# Mutational analysis of a minibinder against a Mycobacterium ulcerans group monooxygenase

Target monooxygenase: MSAREQHASTTVGIVLMKSEEADGTVAYFTAECPQVRIQDRHTFYLCETEGMIRIPLAEVEEFLGKPLTMSRFLVVMSSYYGRARVEDDAFVITSEMSQLEPASS

Starting 74-residue minibinder: PPEYGLSFSEVESDDVDDVIELLRRRYPDVIARLSPEEREVLRQKVENFLKVKRVFREEGEFSDDHHFLLNQLQ

Predicted complex (target, then binder):
Amino acid sequence: MSAREQHASTTVGIVLMKSEEADGTVAYFTAECPQVRIQDRHTFYLCETEGMIRIPLAEVEEFLGKPLTMSRFLVVMSSYYGRARVEDDAFVITSEMSQLEPASS
Amino acid sequence: PPEYGLSFSEVESDDVDDVIELLRRRYPDVIARLSPEEREVLRQKVENFLKVKRVFREEGEFSDDHHFLLNQLQ
């Protein structure tokens, strides 16, 4: 297994309230982002991975079968850990540790 | 970071109105600009956030401090 999780974990996560939008997002993860670990917590999904989660809404729409706006997605995404960024048609979470990339000391 | 919001550890109430009041105190210019429709969306987002927080508290899983995203920031 991974010993690095004991020393340098850079995990990020989101919570998606159970809904057809969440089901579509989970289907997108399963198809395109198999490294994303998904826990079904009955009323929501907890989705976690190392480094970054990127959710292009156009790709989620392919699994959902109907339009998905960012406003609607952000109602479904109820909480997160990491650093969130809302792009034009994608939701992105990156680890807090990536902010310390500058090499100068 | 540029996200406006609250974390699970900062919220002591399970009441939606209490959390909205906290957001109004913390981000008065953002909250004051919201239309009635945007206020309803905000209320739904706070409800969802609190539902998740209750589950994590009941299951004892606060290993990471989750955040609420106030997406009306930009």

The site consisted mainly of target strands, flanked by loops and the helical residues L74 and V75. Binder helix 3 covered a hydrophobic patch formed by target V15, M17, F44 and L46, while the following loop and strand 2 ran along target S79, Y80 and Y81. All structures, gains, losses and neutral effects described here were computed, not measured. Each variant was built from and compared with the current lead, initially the starting design. Residues belong to the binder unless labelled as the target's.

## K45M and E59W

Combining K45M and E59W in helix 3 gave a large predicted loss. Methionine preserved the contact with target V75, but tryptophan replaced a salt bridge to target R41 with packing against target R41 and H42. Removing either charge could have been responsible.

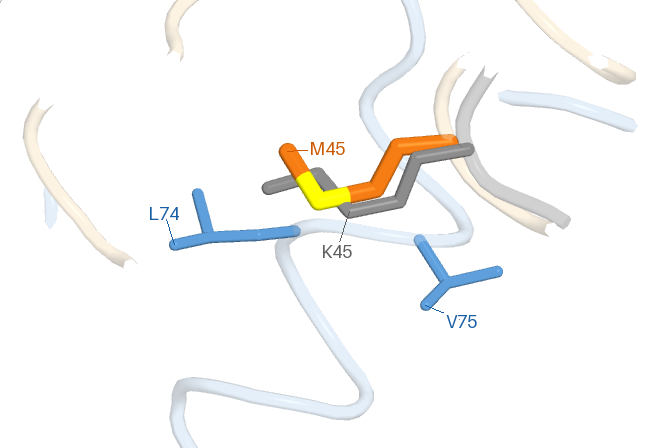
K45M beside target L74 and V75, with the old side chain gray, the new one orange and target residues blue. In every panel, a dashed line is a polar contact in that particular model; a bond that most other predictions lack is treated as absent in the text.

## P1D and K45L

The variant carrying P1D and K45L scored far below the lead. The N-terminal residue made no stable target contact in either form, and leucine rested against target V75 as lysine had. These contacts did not explain the loss.

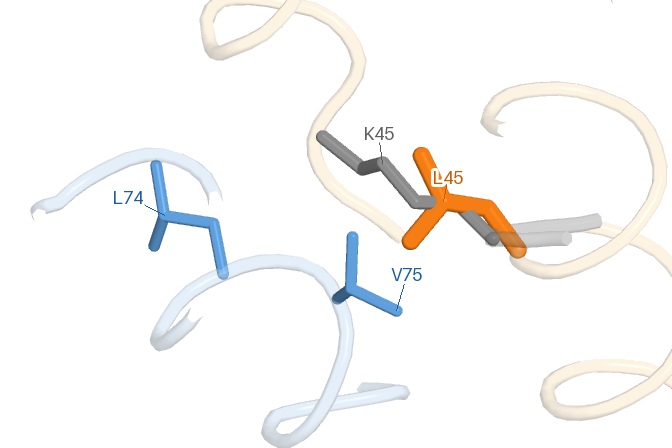
K45L near target L74 and V75.

## E61K and L69E

Together, E61K and L69E were predicted to bind worse. In the loop, E61K turned a salt bridge with target R41 into an encounter between positive charges. On strand 2, L69E added a hydrogen bond to target Y80 but gave up packing against target F91. Repulsion and lost hydrophobic contact were both plausible causes.

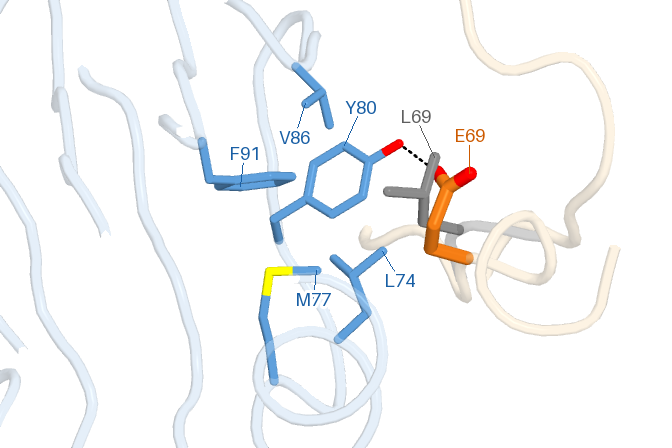
L69E among target L74, M77, Y80, V86 and F91.

## H66S

The loop mutation H66S was expected to reduce affinity. Histidine had hydrogen-bonded to target S79 and lain against target S79, Y80 and Y81. Serine scarcely reached them, and D64 also lost contact with target Y81, suggesting that the smaller side chain left the loop poorly seated.

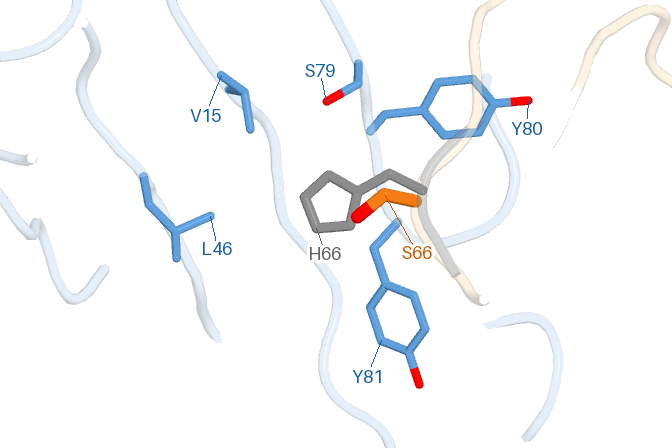
H66S with target V15, L46, S79, Y80 and Y81.

## F49R

F49R, in helix 3, was strongly disfavored by the calculation. Phenylalanine had rested against target S79, whereas the arginine could not be placed reliably, so its contacts offered no explanation.

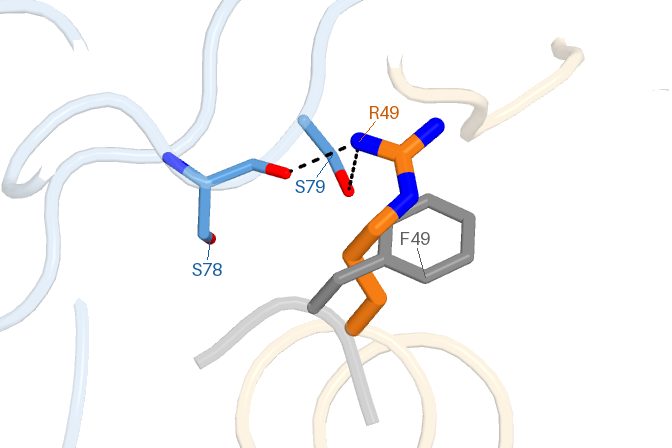
F49R beside target S78 and S79.

## E3Q

E3Q left predicted binding essentially unchanged and was not retained. Glutamine kept this loop position's hydrogen bond to the target A84 backbone and also packed against that residue, so the negative charge appeared dispensable in this lead.

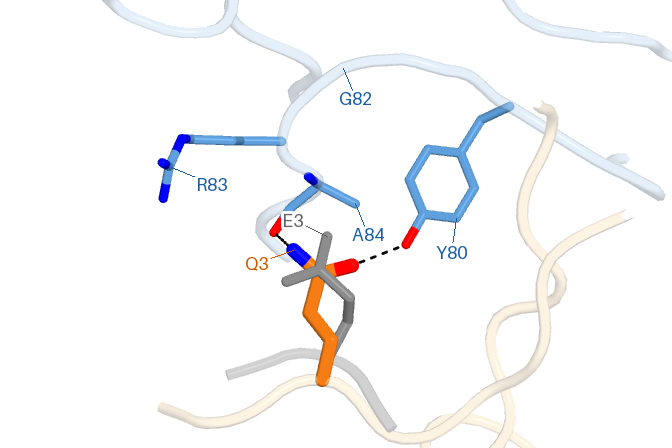
E3Q near target Y80, G82, R83 and A84.

## P1D and F49N

A large predicted loss followed from pairing P1D with F49N. Position 1 again had no lasting contact. Asparagine exchanged packing against target S79 for hydrogen bonds to target S78, while D64 lost contact with target Y81. Polar bonds may have been a poor substitute for the aromatic ring, although F49N was not tested alone.

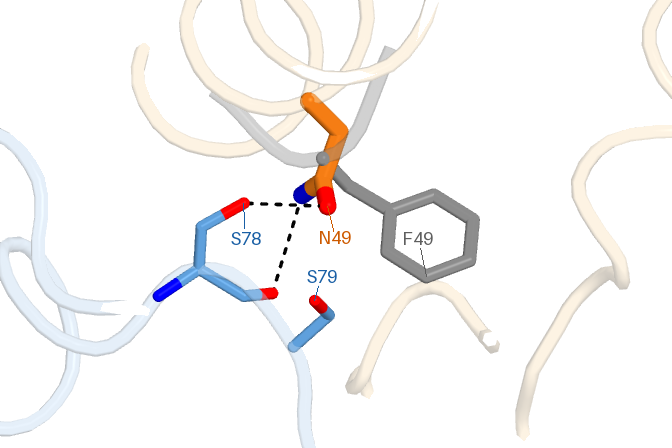
F49N with target S78 and S79.

## F68D

F68D, on strand 2, scored far below the lead. Both side chains only grazed the target, yet F49 and H66 lost their packing against target S79, as did D64 against target Y81. The phenylalanine may therefore have supported the binder's shape at the interface.

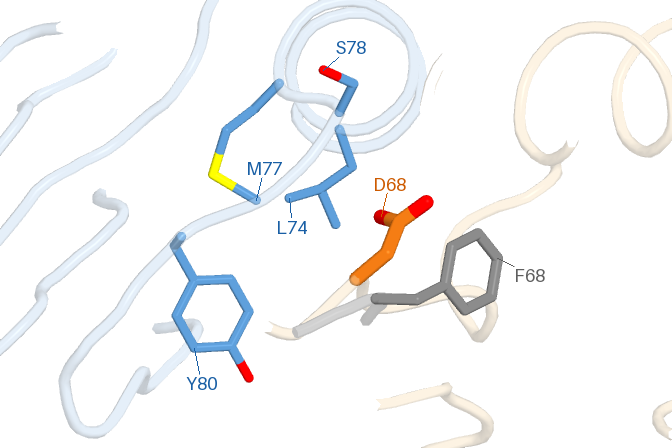
F68D near target L74, M77, S78 and Y80.

## E3Y

The calculation was indifferent to E3Y, and the starting design remained the lead. Tyrosine lay against target A84 and R85, and the hydrogen bond moved from the backbone of target A84 to that of V86, apparently an even trade.

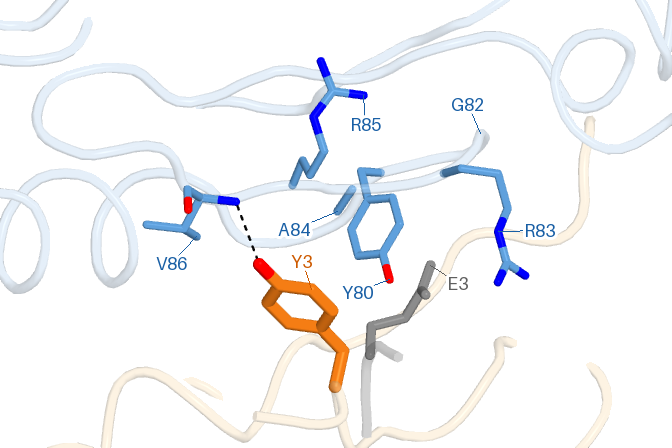
E3Y alongside target R83, A84, R85 and V86.

## D64R

D64R produced a predicted gain and became the current lead. Aspartate had simply packed against target Y81. Arginine kept that contact and reached from its loop to target A8 and T11, hydrogen-bonding to both backbones and to the threonine side chain. Its length and multiple donors probably suited these acceptors. L69 also gained contact with target M77.

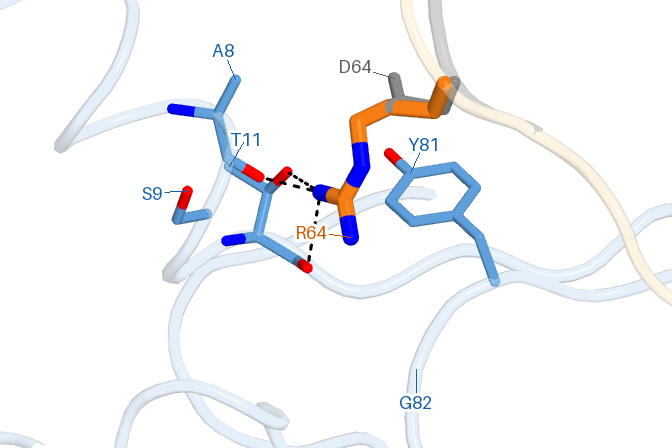
D64R among target A8, S9, T11, Y81 and G82.

## Q72R

Q72R scored about level with the D64R lead and was not kept. The loop glutamine had touched target L74, while arginine found no stable partner, implying that this contact contributed little.

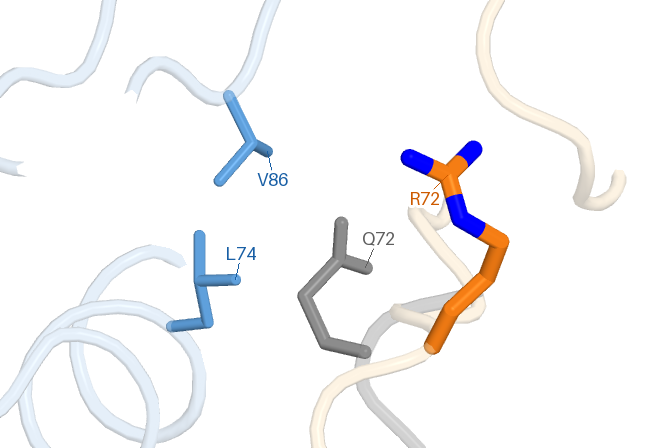
Q72R near target L74 and V86.

## K45W

The K45W variant was predicted to bind much worse. Tryptophan hydrogen-bonded to the target L74 backbone but lost lysine's packing against target V75, and L69 separated from target M77. Since the methionine and leucine variants had also fared badly, lysine's flexible, charged side chain may have mattered, though only this variant isolated the position.

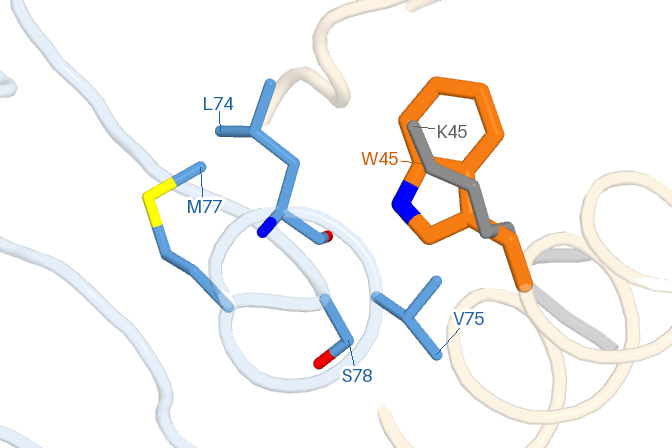
K45W with target L74, V75, M77 and S78.

## H67I

H67I was neutral in the calculation and was not adopted. Isoleucine preserved both the packing against target Y80 and the main-chain hydrogen bond joining strand 2 to it. Such backbone pairing probably depended little on the side chain.

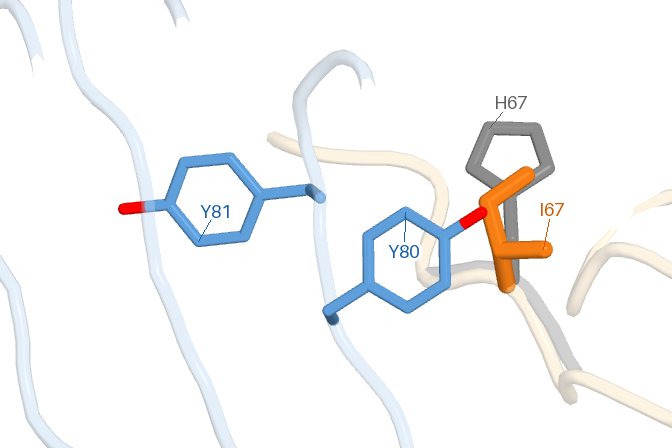
H67I beside target Y80 and Y81.

## G5R and Q44I

G5R with Q44I was expected to enhance affinity, and both joined D64R in the current lead. On strand 1, where glycine had made no stable contact, arginine hydrogen-bonded to the target G82 backbone. Nearby, E3 gained packing against target R83 and hydrogen bonds to target Y80 and the A84 backbone. Position 44, in helix 3, only brushed target V75 before and after. The contacts pointed toward G5R, but neither mutation was tested separately.

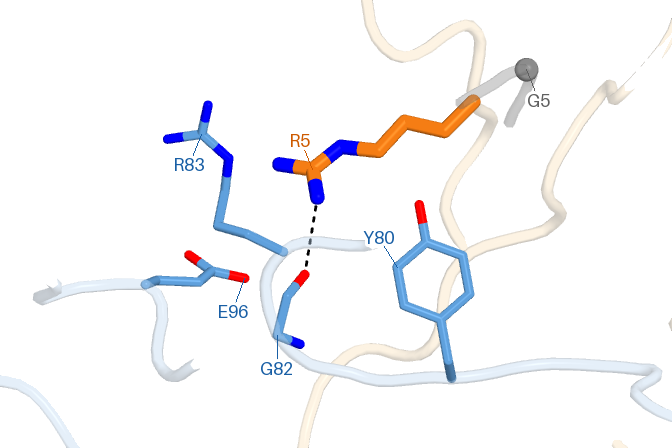
G5R among target Y80, G82, R83 and E96.

## V52T and H67M

V52T and H67M brought no appreciable predicted change, and the lead stood. Threonine, similar in shape to valine, kept helix 3 against target V15 and F44 and added a hydrogen bond to target S78. Methionine maintained the backbone pairing with target Y80. Elsewhere, R5 gained a salt bridge to target E96, while H66 lost packing against target Y80.

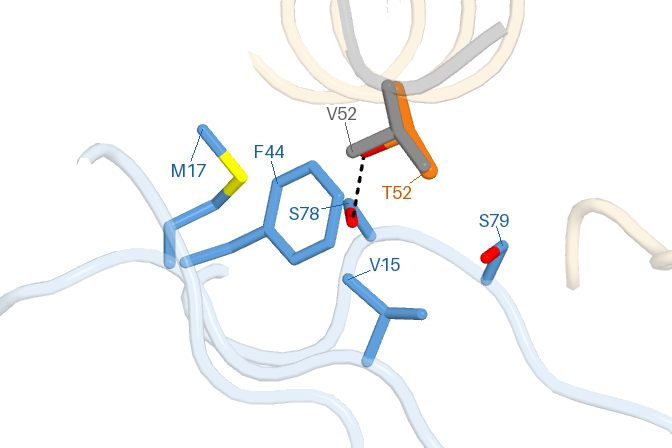
V52T with target V15, M17, F44, S78 and S79.

## E3W

E3W scored below the current lead. Tryptophan kept the bond to the target A84 backbone and spread across target R85 and V86, but forfeited glutamate's salt bridge to target R83 and hydrogen bond to target Y80. R5 also lost its bond to target G82. Glutamate had lacked this network when E3Q and E3Y were tolerated, which may explain the difference.

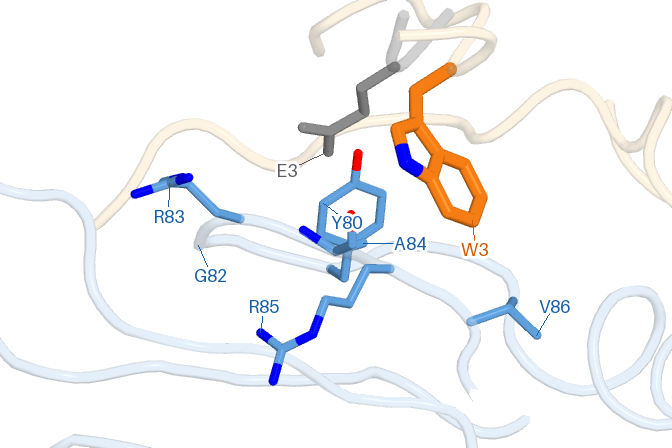
E3W near target Y80, R83, A84, R85 and V86.

## The final design and the target's preferences

The best design carried G5R, Q44I and D64R. It scored far above the start, and its interface was predicted with confidence.

Final sequence: PPEYRLSFSEVESDDVDDVIELLRRRYPDVIARLSPEEREVLRIKVENFLKVKRVFREEGEFSRDHHFLLNQLQ

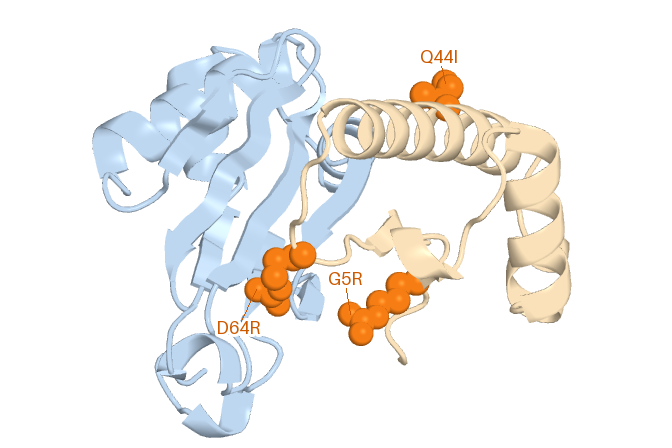
The final complex, with the target pale blue, the binder pale orange and the side chains changed by G5R, Q44I and D64R as orange spheres.

The predictions favored a binder whose helix covered target V15, F44 and L46 with V52, V55 and F56, with threonine tolerated at 52 alongside H67M. Around this core they favored lysine at 45 near target L74 and V75, phenylalanine at 49 and histidine at 66 against target S79, and phenylalanine at 68 as a likely support. Position 67 paired with target Y80 through its backbone and accepted several side chains. Acidic residues at 59 and 61 facing target R41, and a hydrophobic residue at 69, also seemed preferred, although that evidence came from double mutations.

Both predicted gains accompanied arginines reaching target backbone atoms, at 64 and, together with Q44I, at 5. In that setting glutamate was favored over tryptophan at 3. The calculations argued against hydrophobic replacements at 45, polar or charged ones at 49 and 68, a small residue at 66 and, more tentatively, positive charge beside target R41.